# Side-chain changes in a minibinder against EutP

A surface of aromatic rings and prolines offers few side-chain hydrogen bonds, so a binder must fit its shape while accommodating exposed backbone and nearby charges. Such a site on the clostridial ethanolamine utilization protein EutP was the target of a 63-residue helical minibinder. All structures and shifts in binding were computed, and none was checked by experiment.

Target sequence: MSKHRVMVVGAVGSGKSTLISALYGGRGEVKKTQALNYNAGSIDTPGEYMENPFFYRALFATSLEAEILLFVQDATRTQSVFPPGFAGAFSRRTIGVVTKTDHPEADPERARGFLKSLGLSGPVVAVSAYTGDGMDELKKLLTQF

Starting binder: NEFEEKAEKLKKEIKELVKKLNDKQLKKFYKLEKATKKWIKENGLPPEAYYFIMTMLYSGIKQ

The two are predicted to dock like this:
Amino acid sequence: MSKHRVMVVGAVGSGKSTLISALYGGRGEVKKTQALNYNAGSIDTPGEYMENPFFYRALFATSLEAEILLFVQDATRTQSVFPPGFAGAFSRRTIGVVTKTDHPEADPERARGFLKSLGLSGPVVAVSAYTGDGMDELKKLLTQF
Amino acid sequence: NEFEEKAEKLKKEIKELVKKLNDKQLKKFYKLEKATKKWIKENGLPPEAYYFIMTMLYSGIKQ
């Protein structure tokens, strides 16, 4: 899939673990993780870490083990899950991922706006793990680095 | 209270870090500071979260 280790960052319920499964592992639903979970091509971070800035330094330290960071924003949320400029704190390549684009309450353009405010070094891609939309584009981006 | 103890340490740290910024970097810092305080309030977080966020963001501003 990718020749680089990818770290996935996002809030609880943002579709982060399902995205990891679609990229690197089995198909279907992925159980919520309560701890850091290292796979062959990815680092899955607990979503609770995004909800408490106390853990942000741990996220940064973990990011040093990855080459690409995916910042995941659920398209149904009306607020950014990340503080402004947050991606600029990281020295690795950063890509934004909008999830749940197939949901009736999704507003993908709102979510893109939130992610674009983070200072990403790379693009924003909208995906649906349910329909597969956008997944090939994301996979191509991960192999370009 | 580990959260408050770390916040106090980071508060002292950010004061020293800000002294190292040039004028352009200071403008970036204050712009992010304003946006960060708004984000903290909108998300119902304690005001001490500012220190955790801004010390993290500093490395991107310094570069």
């Amino acid at each position: 899939m990718s020749k680089h280790r990818v770290m996935v960052v996002g809030a609880v319920g943002s579709g982060k673990s399902t995205l990891i499964s679609a990229l690197y592992g089995g198909r279907g639903e992925v159980k919520k993780t309560q701890a850091l979970n290292y796979n062959a091509g990815s680092i899955d971070t607990p979503g609770e870490y995004m909800e408490n800035p106390f853990f942000y330094r741990a996220l940064f330290a973990t990011s040093l083990e990855a080459e690409i960071l995916l910042f995941v924003q659920d398209a149904t949320r009306t607020q950014s899950v990340f503080p402004p400029g947050f991606a600029g704190a990281f020295s690795r390549r950063t890509i934004g991922v909008v999830t749940k684009t197939d949901h009736p309450e999704a507003d993908p353009e709102r979510a893109r706006g939130f992610l674009k405010s983070l200072g990403l070094s790379g693009p924003v891609v909208a995906v649906s793990a349910y329909t597969g939309d956008g997944m090939d584009e994301l996979k191509k981006l991960l192999t370009q680095f | 209270n580990e959260f408050e103890e770390k916040a106090e340490k980071l508060k002292k740290e950010i004061k020293e870090l800000v002294k190292k910024l040039n004028d352009k970097q200071l403008k970036k810092f204050y712009k992010l500071e304003k946006a960060t305080k708004k984000w903290i309030k909108e998300n119902g977080l304690p005001p001490e979260a500012y220190y955790f966020i801004m010390t993290m963001l500093y490395s991107g501003i310094k570069q």

Each trial changed the running best, initially the starting binder, and was compared with it. Changes came in pairs, so their individual contributions could only be inferred.

## The target's proline loop and its surroundings

Trial 1 made Trp39Glu + Gly60Leu. Trp39, in binder helix 2, lay against target Phe82, Pro83 and Pro84 and hydrogen-bonded to the backbone of Ser80 and Phe82. Gly60, in helix 3, grazed target Gly88 and Ala89. Predicted affinity decreased sharply, and no reliable complex emerged. Glutamate probably could not replace an indole that offered both a flat surface and a hydrogen-bond donor, and leucine may have added crowding.

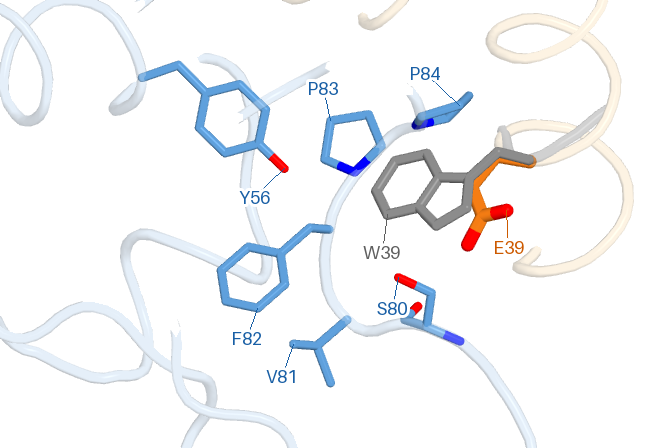
Trp39Glu laid onto the earlier pose near target Ser80 and Phe82 to Pro84, with the old side chain gray, the new one orange and target residues blue. These views use one predicted model apiece and draw its polar contacts as dashes; some don't hold up in repeat predictions, and the text doesn't count them.

Trial 2 combined Glu13Lys + Ala49Ile. Glu13, in binder helix 1, formed a salt bridge with target Arg57, while Ala49, in helix 3, rested on target Pro53. The result was a decrease in predicted affinity. Lys13 found no stable partner, Ile49 met target Met50 and Glu51, and the binder shifted, drawing its Leu45 and Phe52 off Pro53. Both charge reversal and extra bulk at a close contact were plausible causes.

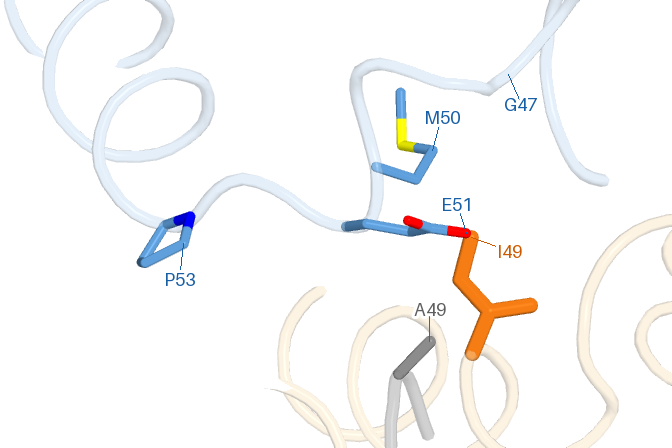
Ala49Ile with target Met50, Glu51 and Pro53.

In trial 3, Ser59Gln + Gln63Arg altered the binder's C-terminal end. Ser59 had hydrogen-bonded to the backbone of target Ala89, and Gln63 had no lasting contact. Predicted affinity increased, and both changes were carried forward. Gln59 leaned on Ala89, while Arg63 hydrogen-bonded to the backbone of target Gly88 and Ala89 and lay against Ser91. Arginine's reach and multiple donors likely suited the exposed carbonyls there.

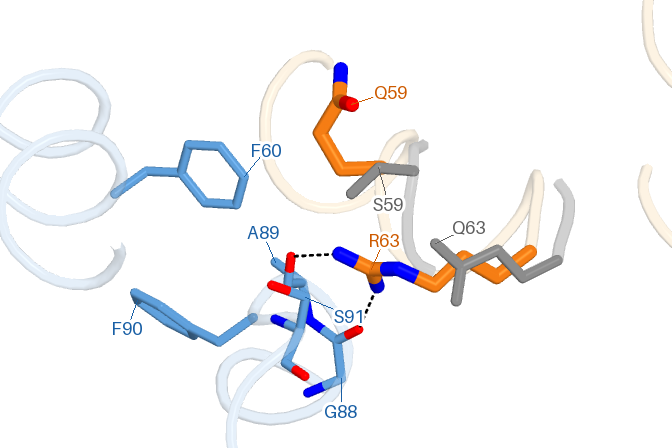
Ser59Gln + Gln63Arg with target Gly88, Ala89 and Ser91.

## The aromatic patch facing helix 3

Trial 4 paired Glu13Lys + Met56Leu, changing the binder's salt-bridge partner for Arg57 and a methionine that touched target Tyr56, Phe60, Phe86, Ala89 and Phe90. Predicted affinity fell. Lys13 again went unpaired, Leu56 no longer reached Ala89 or Phe90, and binder Lys6 and Phe52 left target Phe54. Since Glu13Lys also featured in trial 2, the charge reversal was a reasonable suspect.

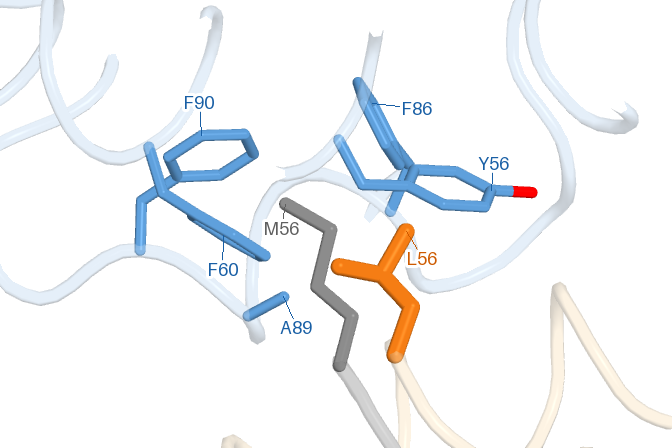
Met56Leu with target Tyr56, Phe60, Phe86, Ala89 and Phe90.

Lys38Glu + Met56Ser, in trial 5, changed the same methionine and a helix 2 lysine with no persistent target contact. There was a large decrease in predicted affinity, and the binder could not be placed with confidence. A small polar serine probably left the aromatic patch poorly covered, although an indirect effect of Glu38 remained possible.

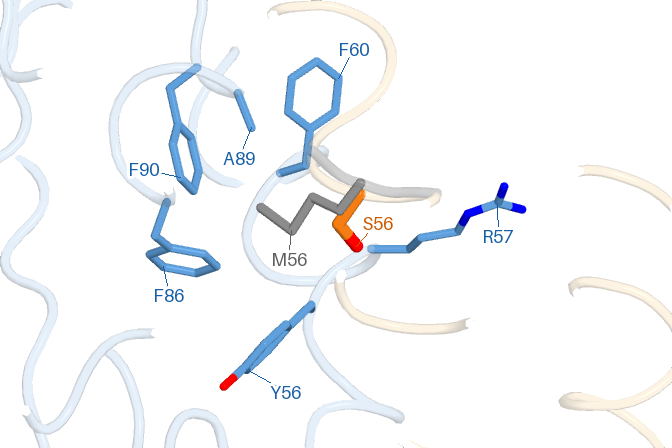
Met56Ser laid onto the earlier pose near target Tyr56, Phe60 and Phe86.

## Helix 1 and the edges of the site

Trial 6 introduced Lys6Glu + Asn43Tyr. Binder Lys6 lay on target Phe54, and Asn43, in helix 2, only brushed target Gln79 and Ser80. Predicted affinity rose, making this the running best. Glu6 kept the Phe54 contact, and Tyr43 settled against target Val81. The gain may have come from the added nonpolar contact, from a more favorable charge near target Arg57, or from both.

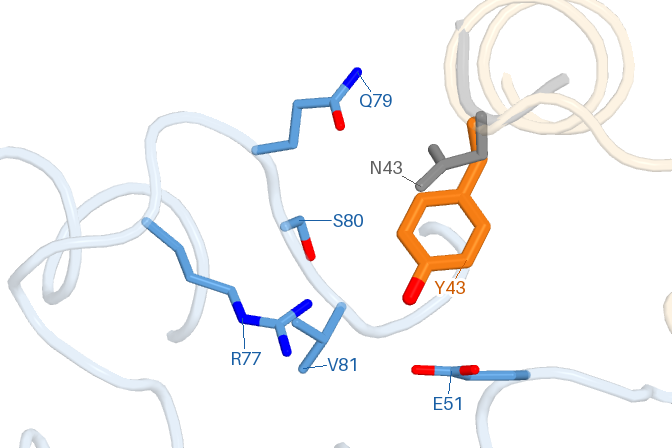
Asn43Tyr with target Gln79, Ser80 and Val81.

Trial 7 tested Phe3Arg + Glu13Gly, replacing a binder ring that rested on target Phe54 and the glutamate paired with Arg57. Predicted affinity dropped steeply. Arg3 formed a salt bridge with target Glu51, but Gly13 had no regular contact, and the binder moved, taking Glu2 and Glu6 off Phe54 and Tyr43 off Val81. The new ion pair apparently did not repay these losses, and glycine may also have loosened helix 1.

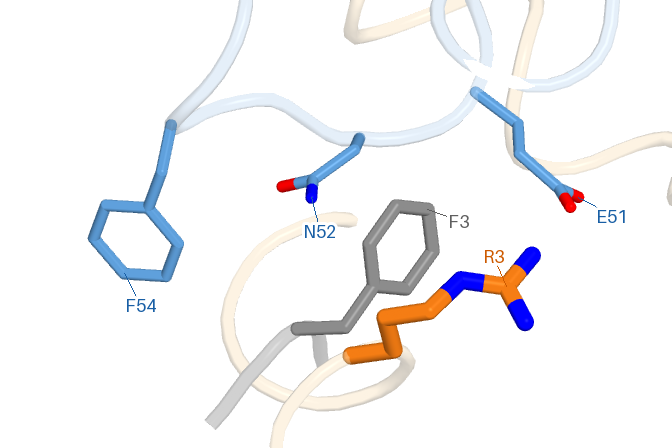
Phe3Arg with target Glu51 and Phe54.

In trial 8, Leu10Glu + Arg63Ala changed a helix 1 leucine at the fringe of target Arg57 and the arginine bonded to the target's Gly88 and Ala89 backbone. Predicted affinity decreased. Although Glu10 gained a salt bridge with Arg57, Ala63 held no contact, and binder Met56 lost target Phe90. Removing the terminal hydrogen bonds likely outweighed the new charge pair.

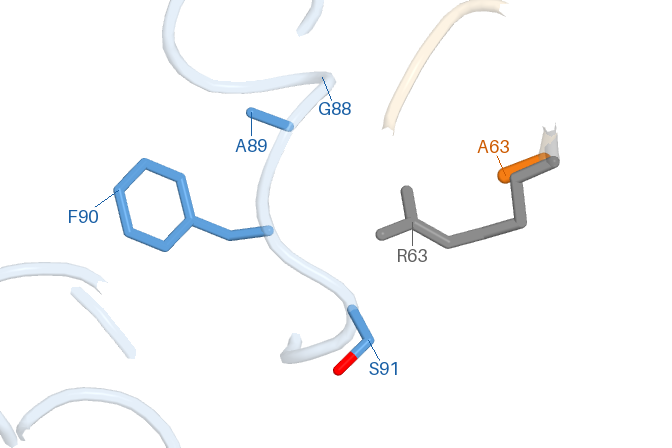
Arg63Ala with target Gly88, Ala89 and Ser91.

## Helices 2 and 3 across the site

Trial 9 made Thr55Lys + Met56Trp in helix 3, where Thr55 skimmed target Arg57 and Met56 covered the aromatic patch. The variant had lower predicted affinity. Lys55 made no lasting contact, whereas Trp56 retained methionine's partners and added a hydrogen bond to the backbone of target Phe86. However, binder Glu2, Phe3 and Glu6 all left target Phe54. The larger ring may have tilted the binder, or Arg57 may have repelled the lysine.

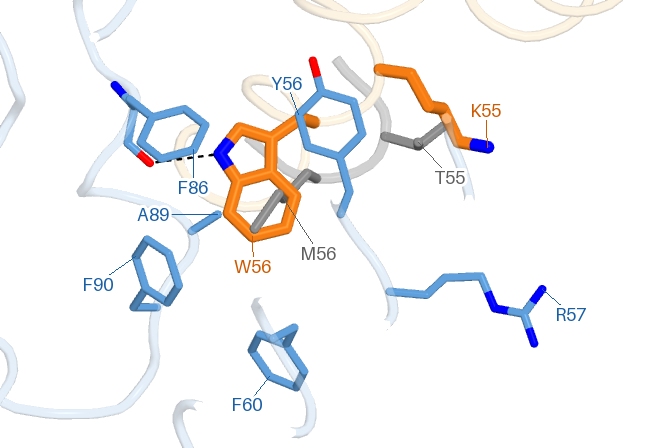
Thr55Lys + Met56Trp with target Tyr56, Arg57, Phe60 and Phe86.

Tyr43Leu + Gly60His followed in trial 10. Binder Tyr43 had rested on target Val81, and Gly60 had lain just within reach of target Gly88 and Ala89. Predicted affinity decreased greatly. Leu43 touched Gln79 instead, His60 met Gly88, and the same helix 1 residues lost Phe54. Together with trial 1, this suggested little room for a side chain at position 60, though neither trial isolated it.

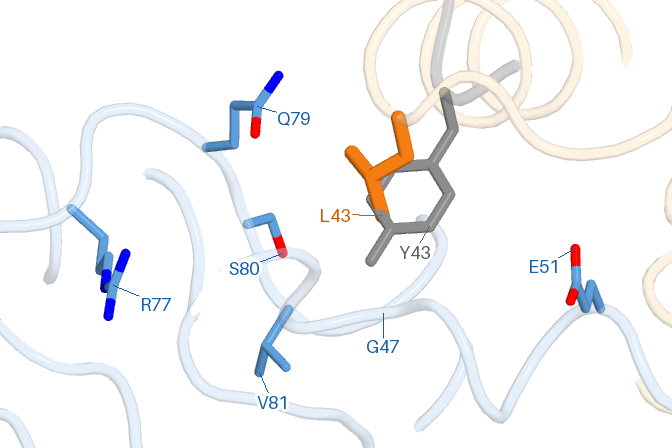
Tyr43Leu with target Gln79, Ser80 and Val81.

Trial 11 applied Leu10Ile + Ala35Ile to the binder leucine bordering target Arg57 and a helix 2 alanine that sat on target Pro84. The decrease in predicted affinity was large, with no dependable binding arrangement. Isoleucine may have been too bulky against the proline, and its β-branch could have disturbed either helix.

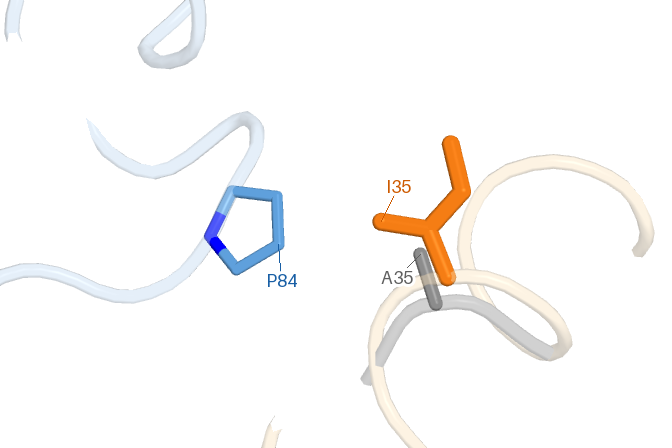
Ala35Ile with target Pro84.

In trial 12, Leu10Asp + Leu57Asp replaced the same helix 1 leucine and a helix 3 leucine then touching target Gly85. Predicted affinity fell steeply, and the complex was again uncertain. Aspartate favors helices poorly and is costly to bury, so it may have disrupted the fold as well as the interface.

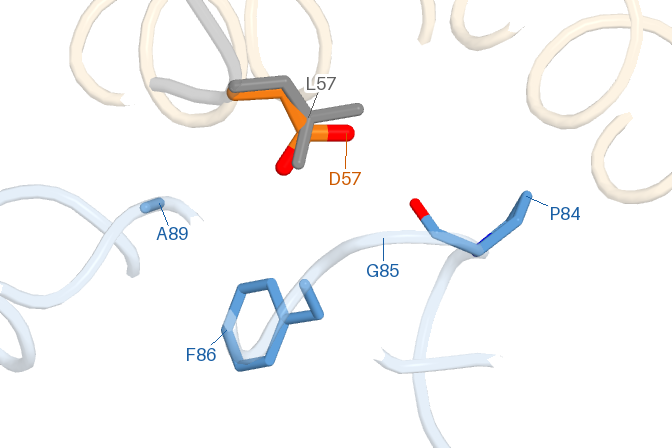
Leu57Asp laid onto the earlier pose near target Pro84, Gly85 and Phe86.

Trial 13 tested Tyr43Trp + Arg63Pro, changing the binder's contact with target Val81 and its hydrogen bonds to the Gly88 and Ala89 backbone. A decrease in predicted affinity followed. Trp43 kept Val81 and also reached target Gln79, but Pro63 had no stable partner. As with alanine at position 63, the missing donors offered the simplest explanation.

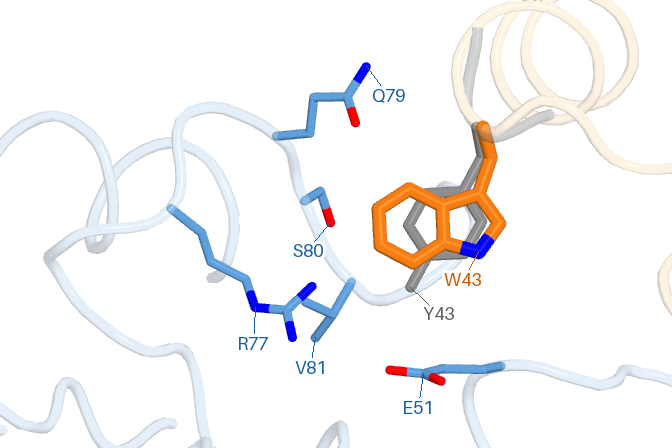
Tyr43Trp with target Gln79 and Val81.

Trial 14 combined Tyr43Gln + Met56Val, replacing the binder tyrosine on target Val81 and the methionine spanning the aromatic patch. Predicted affinity increased, and the pair entered the running best. Gln43 hydrogen-bonded to target Gln79, while binder Glu42 lost its backbone hydrogen bond to that residue. Val56 touched only target Tyr56 and Arg57, but binder Leu10 now pressed on Arg57 and Gln59 on target Phe60. A compact, nonpolar valine may have let its neighbors approach more closely, though its share could not be separated from that of Gln43.

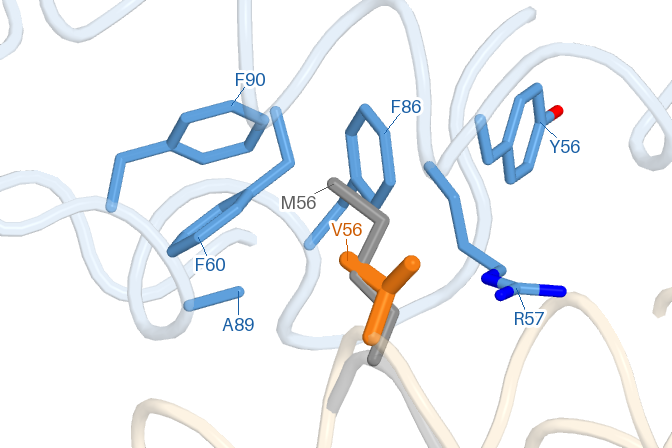
Met56Val with target Tyr56, Arg57 and Phe60.

## The binder's termini and its contacts around target Pro53

Trial 15 restored the starting residues with Gln59Ser + Arg63Gln. Binder Gln59 lay on target Phe60, and Arg63 now hydrogen-bonded to the target backbone from Gly88 through Phe90 and touched Ser91. Predicted affinity went down. Ser59 still reached Phe60, but Gln63 made no regular contact, again pointing to arginine as the likely contributor in this pair.

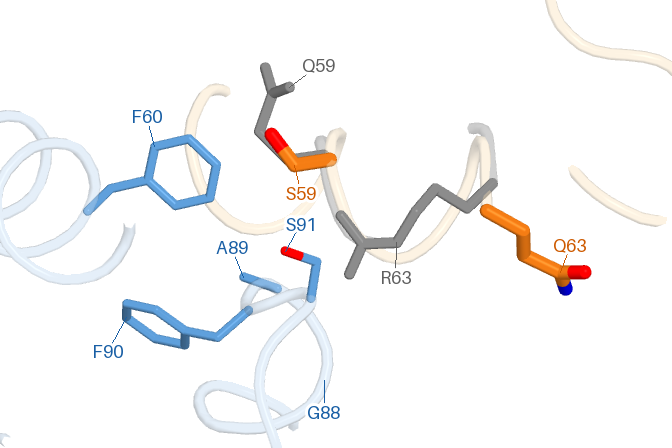
Gln59Ser + Arg63Gln with target Phe60 and Gly88 to Ser91.

Glu2Leu + Leu45Tyr made up trial 16. Binder Glu2 grazed target Phe54, and Leu45, in the loop before helix 3, rested on target Pro53. Predicted affinity was essentially unchanged, and neither change was kept. Leu2 remained marginal, while Tyr45 retained Pro53 and added packing and a backbone hydrogen bond at target Glu51. The contacts did not explain why this brought no gain.

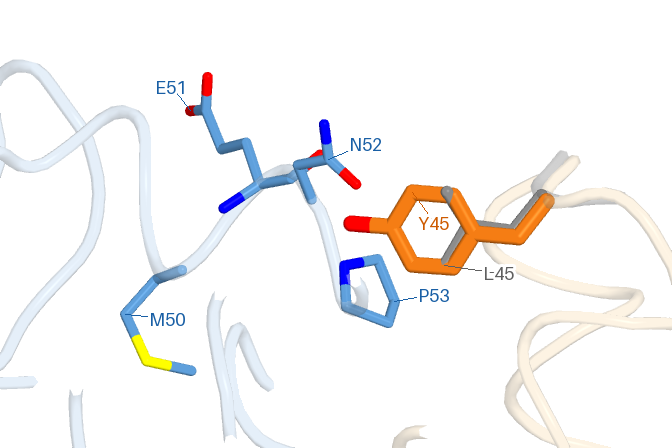
Leu45Tyr with target Glu51 and Pro53.

Trial 17 made Glu6Pro + Leu10Met in helix 1. Glu6 touched target Phe54 and by now formed a salt bridge with target Arg57, which Leu10 also contacted. Predicted affinity declined. Pro6 stayed on Phe54 and Met10 on Arg57, but the salt bridge was gone. That loss, perhaps with proline straining the helix, was the likely cause.

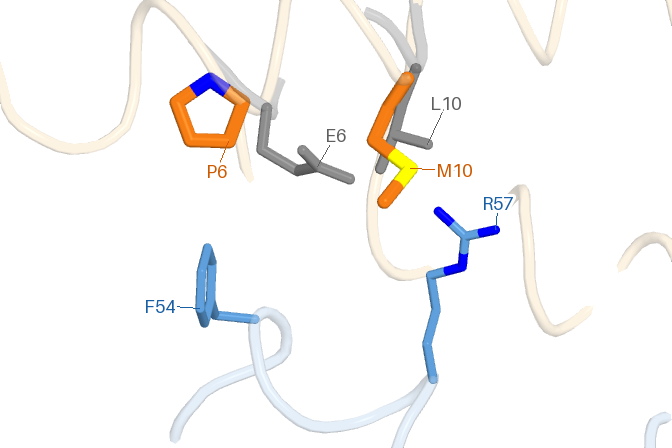
Glu6Pro + Leu10Met with target Phe54 and Arg57.

In trial 18, Trp39Ile + Val56Tyr replaced the binder indole bound along the target's proline loop and the valine against target Tyr56 and Arg57. Predicted affinity decreased sharply, and no credible pose remained. Like glutamate, isoleucine lacked tryptophan's ring and donor, while tyrosine may have overfilled the space at position 56.

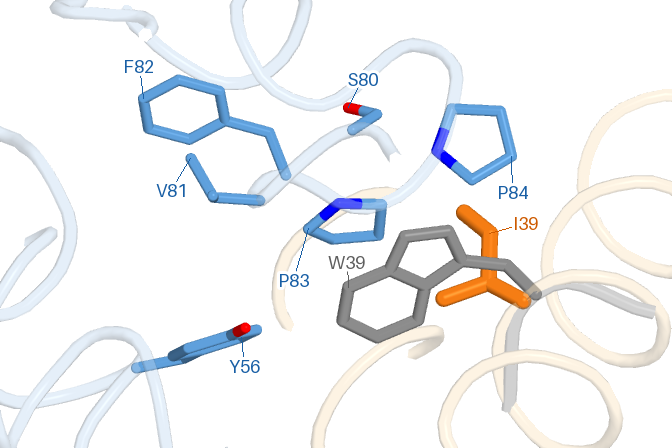
Trp39Ile laid onto the earlier pose near target Ser80 and Phe82 to Pro84.

Trial 19 paired Phe3Met + Glu42Lys. Binder Phe3 lay on target Phe54, and Glu42, in helix 2, only just reached target Gln79. Predicted affinity stayed about level, so the running best was retained. Met3 preserved the Phe54 contact, Lys42 lay against Gln79, and binder Phe52 gained target Arg57. Position 3 appeared to accept a nonpolar side chain without a ring.

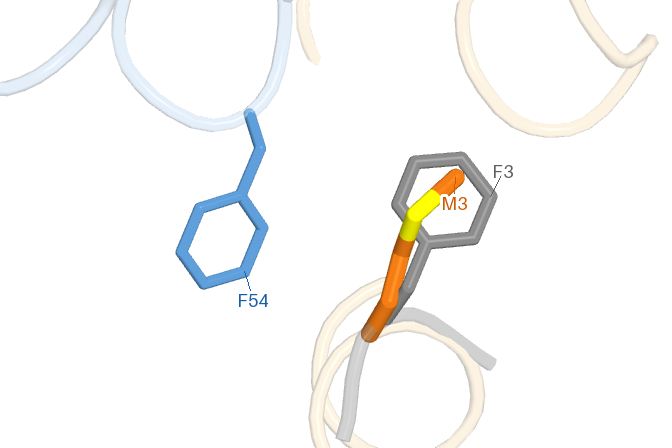
Phe3Met with target Phe54.

## What the target favors

The best design overall came from trial 14, with predicted affinity far above that of the start. It carried Lys6Glu + Asn43Gln + Met56Val + Ser59Gln + Gln63Arg, and its interface was modelled with confidence.

Final binder: NEFEEEAEKLKKEIKELVKKLNDKQLKKFYKLEKATKKWIKEQGLPPEAYYFIMTVLYQGIKR

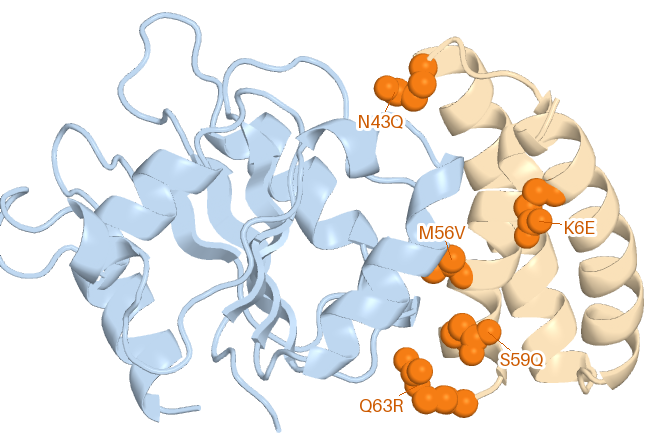
The whole final complex, with the target pale blue, the binder pale orange and side chains that differ from the start as orange spheres.

The predictions favored a largely nonpolar center, with binder Trp39 supplying a ring and a hydrogen-bond donor to the target's proline loop. Small residues suited binder positions 35, 49 and 60, facing target Pro84, Pro53 and Gly88. Binder Phe3, Leu45, Phe52, Ile53 and Leu57 covered target Pro53, Phe54, Tyr56, Pro83 and Phe86, although positions 52 and 53 were never varied. At position 56, valine was favored in combination with Gln43.

Around that center, the predictions favored binder Arg63 for the target backbone from Gly88 to Phe90, Gln43 for target Gln79, and Gln59 beside target Phe60. Near target Arg57, they favored binder glutamates at positions 6 and 13 and leucine at 10, although Glu13 was not among the final contacts.

With the caveat that changes were paired, the predictions argued against replacing binder Trp39 or Arg63, enlarging the small residues, placing serine or a large ring at 56 or aspartate at 57, and adding positive charge near target Arg57. A new salt bridge or hydrogen bond did not raise predicted affinity when it came with the loss of helix 1 contacts on target Phe54 or of the bonds made by binder Arg63.